The most distinctive residue of this site is an arginine exposed on a helix, where the starting antibody met it with both an acidic and an aromatic side chain. Around it lay more arginines, several acids, and patches of small or greasy residues. The target was the DivIVA domain-containing protein from *Actinomadura montaniterrae*; proteins of this family are best known for helping to organize growth and division at the bacterial cell membrane. The binder was an antibody Fv. Every structure and every verdict on binding below came from computation, and nothing was tested at the bench.

Target sequence: MPGQLADVRRVMALLGTARFTRARFKEGYDPAEVDGFVGRVRDWLAGDRRGLAEVVGADDVRARSFTLRRLRETYDKDEVDAFLAALETELRRTGYV

Starting design, heavy and light variable domains: VH: QVQLVQSGAEVKKPGSSVKVSCKASGYNFNNLSINWVRQAPGQGLEWIGQIDAYYDRTNYNAKFQGRVTITVDKSTTTAYMELSSLRSEDTAVYFCAGRLYSKYHPPMDYWGQGTTVTVSS VL: DIQMTQSPSSLSASVGDRVTITCKASQDIFFYVAWYQQKPGKAPKFLIYYANTLAWGVPDRFSGSGSGTDFTLTISSLQPEDFATYFCQQYFSFPYTFGQGTKLEIK

Binder residues carry the prefix H: or L:, and target residues carry none. Antibody numbering simply runs along each chain. The arginine is Arg40. In the starting model it formed a salt bridge with H:Asp52 and lay against H:Tyr55 and H:Tyr101, and H:Tyr101 also hydrogen-bonded to Asp43. The light chain covered the stretch from Arg9 to Arg19 and reached Arg42, Ala46 and Gly47. The starting design was the first parent sequence.

## Mutant 1: H:Ser102Asp

The swap H:Ser102Asp, in CDR-H3, was predicted to be neutral, and the parent sequence stayed as it was. Serine had rested against Ala32, and aspartate did the same. Ala32 offers no charge or polar side chain for an acid to pair with, which probably explains why the added charge brought nothing.

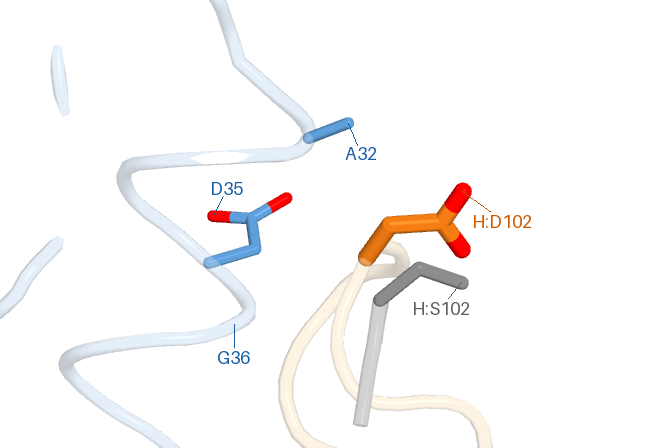
H:Ser102Asp near Ala32, Asp35 and Gly36, with the old side chain in gray, the new one in orange and the target in blue. In every panel, a dashed line is a polar contact in that particular model; only those that persist from model to model count as bonds in the text.

## Mutant 2: H:Tyr55Ser + L:Tyr32Phe

H:Tyr55Ser in CDR-H2 and L:Tyr32Phe in CDR-L1, made together, were strongly disfavored by the calculation, and neither was kept. H:Tyr55 had covered Arg40, Trp44 and Val55. The side chain of L:Tyr32 had hydrogen-bonded to the backbone of Met12 and Gly16 while lying against Gly16 and Arg42. The mutant gave no reliable placement for either new residue. Serine is much smaller than tyrosine, and phenylalanine lacks the hydroxyl, so both losses may have counted; the pair cannot say which mattered more.

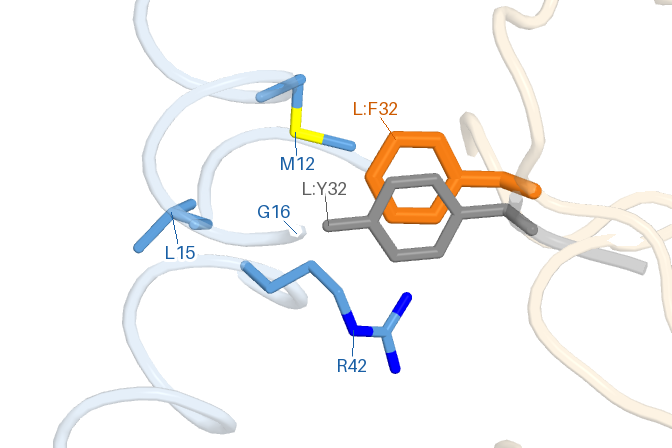
L:Tyr32Phe near Met12, Leu15, Gly16 and Arg42.

## Mutant 3: L:Phe94Pro

L:Phe94Pro, a single swap in CDR-L3, underperformed the parent sequence in silico by a wide margin and was dropped. The phenylalanine had packed against Ala46 and Gly47 and shared a backbone-to-backbone hydrogen bond with Ala46. No trustworthy interface was modelled with proline. Proline is smaller, not aromatic, and stiffens the chain, and any of these may have been the cause.

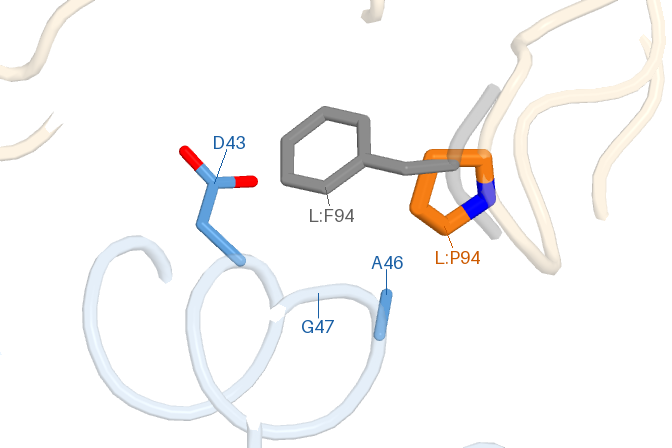
L:Phe94Pro near Asp43, Ala46 and Gly47.

## Mutant 4: H:Tyr101Glu + L:Tyr96Asp

For H:Tyr101Glu in CDR-H3 with L:Tyr96Asp in CDR-L3, predicted binding was sharply reduced, and the parent sequence was retained. H:Tyr101 had lain across Gly39, Arg40 and Asp43, with a hydrogen bond to Asp43 and a backbone pairing with Gly36. L:Tyr96 had only brushed Arg42 and Asp43. Both swaps put an acid near Asp43, so repulsion between like charges is a plausible reason, though the model did not place the new residues dependably and the two effects remain tangled.

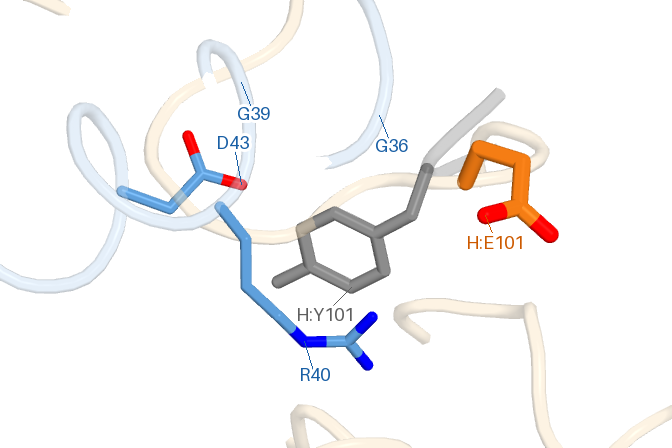
H:Tyr101Glu, laid onto the earlier design's pose, near Gly36, Gly39, Arg40 and Asp43.

## Mutant 5: L:Tyr50Arg + L:Tyr91Asn

L:Tyr50Arg in CDR-L2 and L:Tyr91Asn in CDR-L3 were together predicted to be severely deleterious, so the parent sequence did not change. L:Tyr50 had packed on Gly16 and Arg19, and its side chain had hydrogen-bonded to the backbone of Gly16. L:Tyr91 had met Arg42 through a backbone hydrogen bond. Neither replacement could be placed with any certainty. Arginine at position 50 would bring positive charge toward Arg19, a likely penalty, but the share owed to asparagine is unknown.

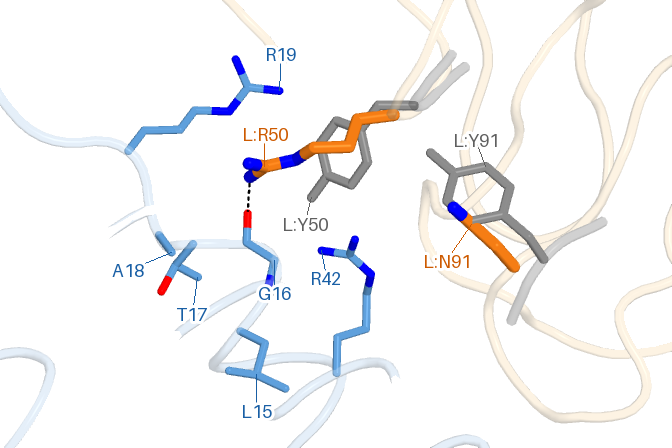
L:Tyr50Arg and L:Tyr91Asn near Leu15, Gly16, Thr17, Ala18, Arg19 and Arg42.

## Mutant 6: H:Lys103Ile + L:Tyr91Trp

H:Lys103Ile in CDR-H3 and L:Tyr91Trp in CDR-L3 were together predicted to be beneficial, a plain improvement, and this mutant became the parent sequence. H:Lys103 had only grazed Asp35, while isoleucine packed against Phe20 and Val38. L:Trp91 kept the backbone hydrogen bond to Arg42 and added side-chain packing on it. Elsewhere L:Phe31 settled on Gly16 and Thr17. There were costs: H:Tyr55 let go of Trp44 and Val55, and H:Arg99 lost its salt bridge with Asp43. A nonpolar side chain suits Phe20 and Val38 better than lysine does, which probably helped, but the swaps were never separated.

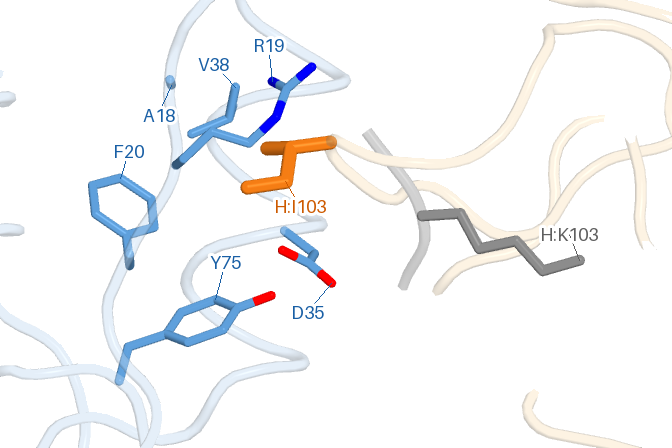
H:Lys103Ile, with the old binder laid onto the new pose, near Ala18, Arg19, Phe20, Asp35, Val38 and Tyr75.

## Mutant 7: H:Tyr54Ile + H:Arg99Thr

H:Tyr54Ile in CDR-H2 with H:Arg99Thr in CDR-H3 fell far below the new parent sequence in the calculation, and both were discarded. The size of the drop was surprising, because H:Tyr54 had just touched Arg40 and H:Arg99 had just touched Asp43. The mutant's interface was too uncertain to read. Threonine removes a positive charge near an acid, but the contacts alone do not account for so large a loss.

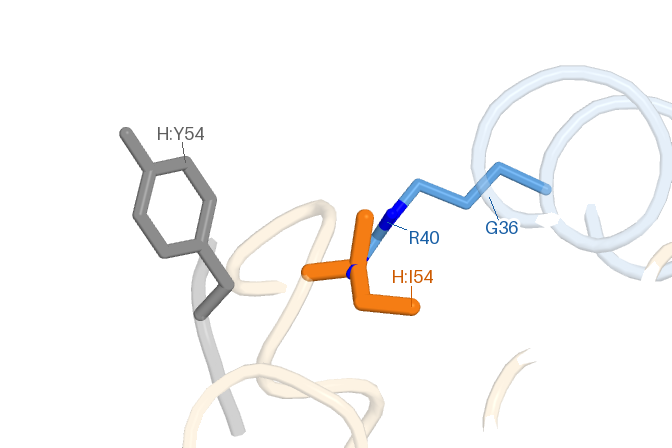
H:Tyr54Ile, laid onto the earlier design's pose, near Gly36 and Arg40.

## Mutant 8: H:Tyr55Ser + L:Tyr32Phe

The pair H:Tyr55Ser + L:Tyr32Phe, now made in the improved parent sequence, was again predicted to be deleterious, plainly though less drastically than before. It was not carried forward. This time the model was readable. H:Ser55 had no lasting contact, whereas H:Tyr55 had covered Arg40. L:Phe32 still packed on Met12 but lost the side-chain hydrogen bonds to the backbone of Met12 and Gly16. H:Tyr54 moved onto Arg40 and H:Arg57 onto Trp44, while L:Gln27 lost its hydrogen bond to Arg9. The missing hydroxyl and the missing ring are both reasonable suspects.

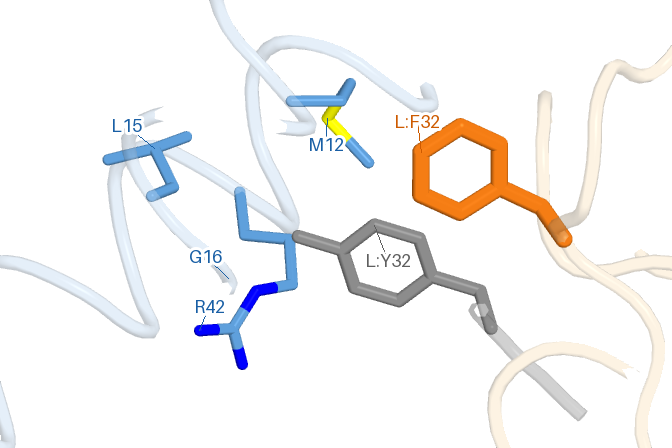
L:Tyr32Phe in the later parent sequence, near Met12, Leu15, Gly16 and Arg42.

## Mutant 9: L:Phe92Ile

With L:Phe92Ile, in CDR-L3, predicted binding was essentially unchanged, and the parent sequence stood. Phenylalanine had packed on Arg9 and Met12; isoleucine kept Met12 and gave up Arg9. The salt bridge between H:Arg99 and Asp43 returned in this model. Met12 probably accepts either side chain because both are nonpolar.

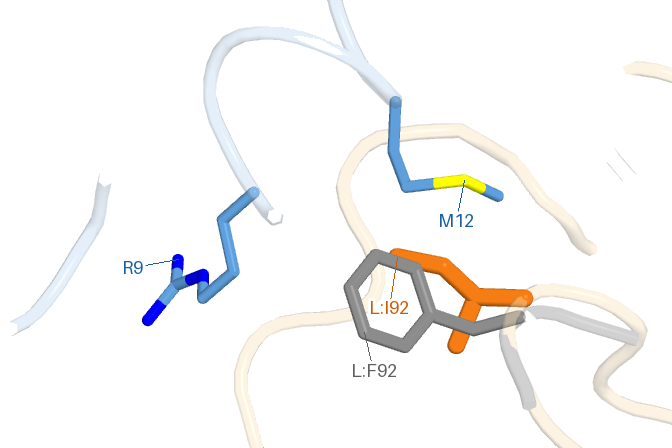
L:Phe92Ile near Arg9 and Met12.

## Mutant 10: H:Tyr101Arg

H:Tyr101Arg, tested alone, was predicted to be clearly deleterious and was rejected. Tyrosine had covered Gly39, Arg40 and Asp43 and hydrogen-bonded to Asp43; arginine held no stable contact with the target. The salt bridge from H:Asp52 to Arg40 also vanished, as did the packing of H:Ile103 on Phe20. H:Tyr54 gained Arg40, and H:Tyr55 regained Trp44 and Val55, without rescuing the prediction. A second positive charge beside Arg40 was probably unwelcome, even with Asp43 close by.

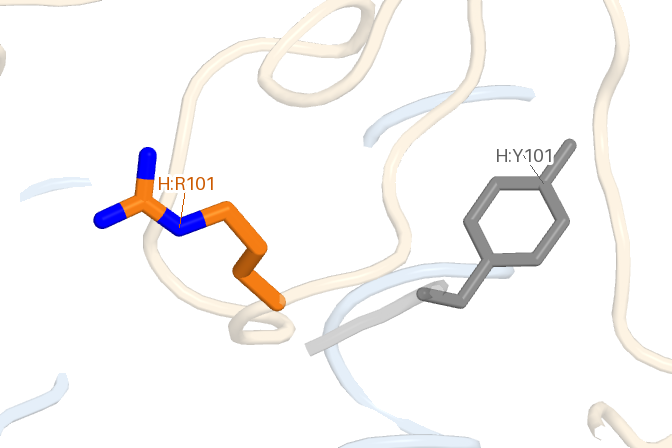
H:Tyr101Arg, with the old binder laid onto the new pose and no target residue close enough to be drawn.

## Mutant 11: H:Tyr101Glu + L:Asp28Pro

H:Tyr101Glu with L:Asp28Pro, in CDR-L1, underperformed in silico by a clear margin, leaving the parent sequence in place. H:Glu101 lost the whole tyrosine contact set and merely skimmed Asp35, another acid. L:Pro28 kept the backbone hydrogen bond to Arg9. The salt bridge of H:Asp52 with Arg40 was lost, along with the backbone hydrogen bond from H:Asn30 to Arg40, although H:Arg99 paired with Asp43 again. Glutamate's charge is poorly matched to Asp35 and Asp43, a likely reason for the drop, but proline's share was not isolated.

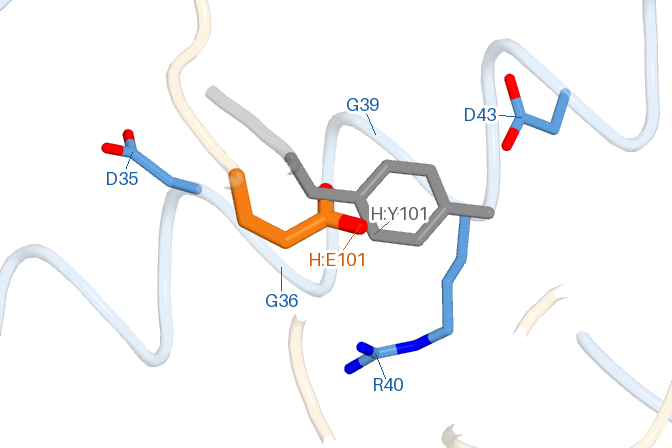
H:Tyr101Glu near Asp35, Gly36, Gly39, Arg40 and Asp43.

## Mutant 12: H:Tyr55Glu + L:Tyr32Asp

H:Tyr55Glu + L:Tyr32Asp was disfavored by the calculation, again plainly, and went no further. H:Glu55 looked well occupied: it packed on Arg40 and Trp44 and formed a salt bridge with Arg64. L:Asp32, however, had no steady partner, and the hydrogen bonds of L:Tyr32 to the Met12 and Gly16 backbone were gone. The binder shifted on the target, and L:Gln27 and L:Asp28 both lost their hydrogen bonds to Arg9. Aspartate is probably too short to replace tyrosine here, though the paired swap prevents a firm assignment.

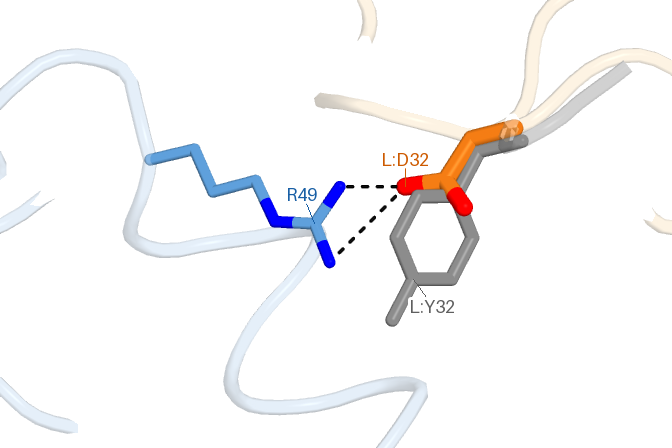
L:Tyr32Asp, with the old binder laid onto the new pose, near Arg49.

## Mutant 13: L:Asp28Glu

L:Asp28Glu was predicted to be neutral, so the parent sequence was left alone. The backbone hydrogen bond to Arg9 survived, and the longer acid also packed on Arg9. H:Arg99 regained its salt bridge with Asp43 and H:Ile103 touched Ala18, while L:Phe31 lost Thr17. Keeping the negative charge beside Arg9 probably made this a mild change.

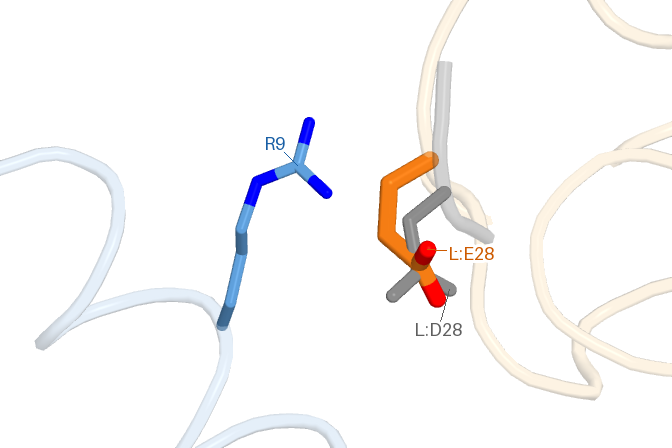
L:Asp28Glu near Arg9.

## Mutant 14: L:Asp28Leu + L:Phe31Trp

For L:Asp28Leu + L:Phe31Trp, both in CDR-L1, the calculation saw no real difference, and the parent sequence remained. L:Leu28 kept the backbone hydrogen bond to Arg9 and packed on that residue. L:Trp31 held Gly16 and Thr17 and extended to Ala13. The larger ring bought more contact but no predicted gain; whether leucine offset a benefit cannot be told.

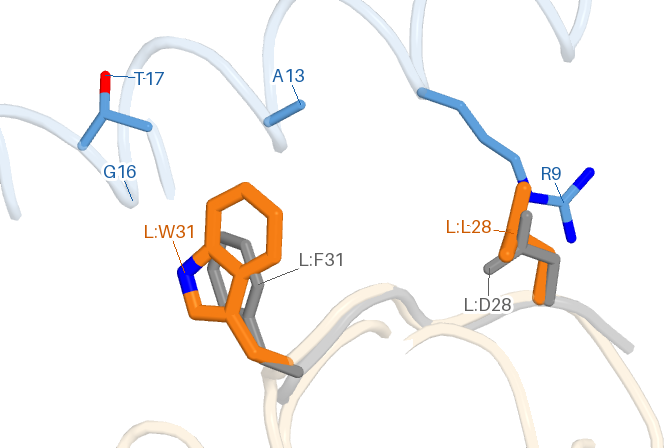
L:Asp28Leu and L:Phe31Trp near Arg9, Ala13, Gly16 and Thr17.

## Mutant 15: H:Asn31Pro

H:Asn31Pro, a lone swap in CDR-H1, was predicted to be deleterious by a clear margin and was set aside. The asparagine side chain had hydrogen-bonded to the backbone of Ala32; proline only skirted Arg40. H:Asp52 lost its salt bridge with Arg40, and L:Trp91 lost its backbone hydrogen bond to Arg42. H:Tyr54 and H:Tyr55 picked up packing on Arg40 and Val55 respectively, which did not compensate. Proline has no polar side chain to replace asparagine's, a likely part of the loss.

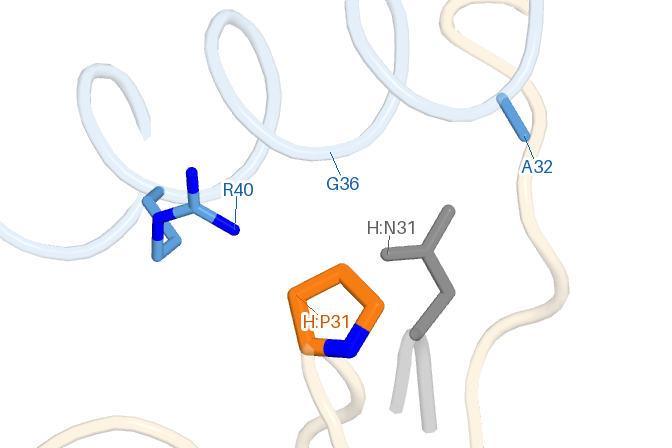
H:Asn31Pro near Ala32, Gly36 and Arg40.

## Mutant 16: H:Tyr55Met + H:Ile103Leu

H:Tyr55Met + H:Ile103Leu matched the parent sequence in predicted binding and did not replace it. H:Met55 still covered Arg40. H:Leu103 kept Phe20 and Val38 and added Ala18 and Tyr75. Both swaps put a sizeable nonpolar side chain where one could still pack, which may be why the result held level, though opposing effects could also have cancelled.

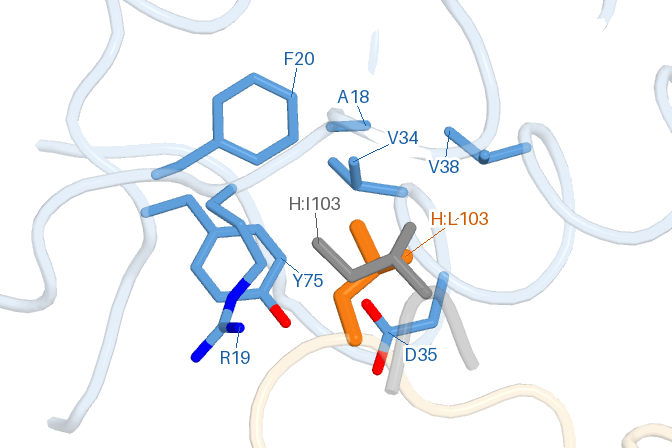
H:Ile103Leu near Ala18, Arg19, Phe20, Val34, Asp35, Val38 and Tyr75.

## Mutant 17: L:Phe30Val

L:Phe30Val, a single swap in CDR-L1, outperformed the parent sequence in silico by a plain margin and was adopted. Valine touched the same residues as phenylalanine, Arg9 and Ala13, and L:Asp28 now packed on Arg9 too. A smaller nonpolar side chain may sit more easily beside Ala13, but the contacts changed too little to explain the gain fully.

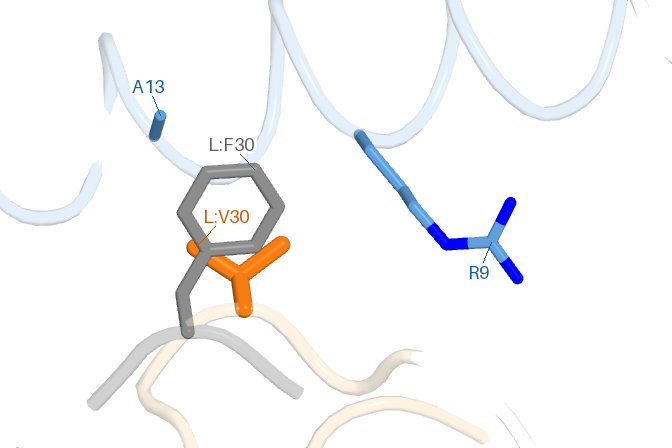
L:Phe30Val near Arg9 and Ala13.

## The final design

The last mutant was the best overall. It carried H:Lys103Ile, L:Tyr91Trp and L:Phe30Val, and was predicted to bind far better than the starting design, with moderate confidence in the modelled interface.

Final design, heavy and light variable domains: VH: QVQLVQSGAEVKKPGSSVKVSCKASGYNFNNLSINWVRQAPGQGLEWIGQIDAYYDRTNYNAKFQGRVTITVDKSTTTAYMELSSLRSEDTAVYFCAGRLYSIYHPPMDYWGQGTTVTVSS VL: DIQMTQSPSSLSASVGDRVTITCKASQDIVFYVAWYQQKPGKAPKFLIYYANTLAWGVPDRFSGSGSGTDFTLTISSLQPEDFATYFCQQWFSFPYTFGQGTKLEIK

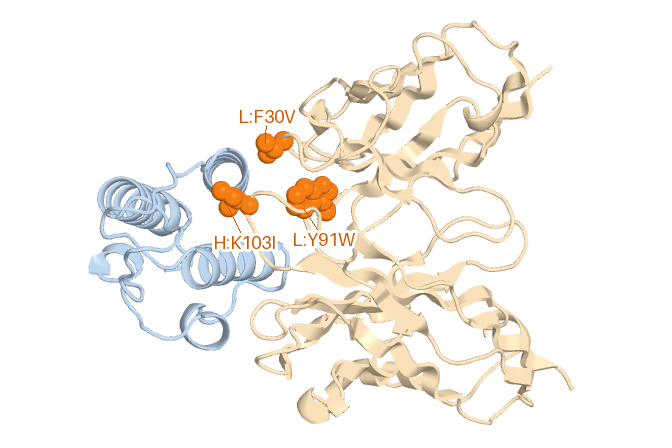
The whole final complex, with the target in pale blue, the binder in pale orange and the side chains that differ from the start as orange spheres.

## What this target wants from a binder

The predictions favored an acid and an aromatic around Arg40. H:Asp52 supplied the salt bridge but was never varied. At H:101 they favored tyrosine: arginine failed alone, and glutamate failed in two pairs. At H:55, a side chain large enough to cover Arg40 seems useful; methionine was tolerated in a neutral pair, while serine and glutamate appeared only in losing pairs that also changed L:32.

L:Tyr32 is best kept for its side-chain hydrogen bonds to the Met12 and Gly16 backbone, although its role was never isolated. H:Asn31 deserves the same care, as proline there was costly.

Facing Phe20 and Val38, the predictions favored a nonpolar residue at H:103, with isoleucine and leucine both serviceable. Tryptophan at L:91 suits Arg42, but its benefit came bundled with isoleucine's. Valine at L:30 has the cleanest support, having been tested alone. L:92 accepted isoleucine, and L:28 accepted glutamate, so neither looks demanding.

The choices to avoid are proline at L:94 or H:31, and a charge at H:101. Changing L:50 and L:91 to arginine and asparagine together, or H:54 and H:99 to isoleucine and threonine together, was also heavily disfavored. One weakness remained: H:Arg99 sat near Arg42, like charge facing like, and a gentler replacement than threonine, tried alone, would be an informative next test.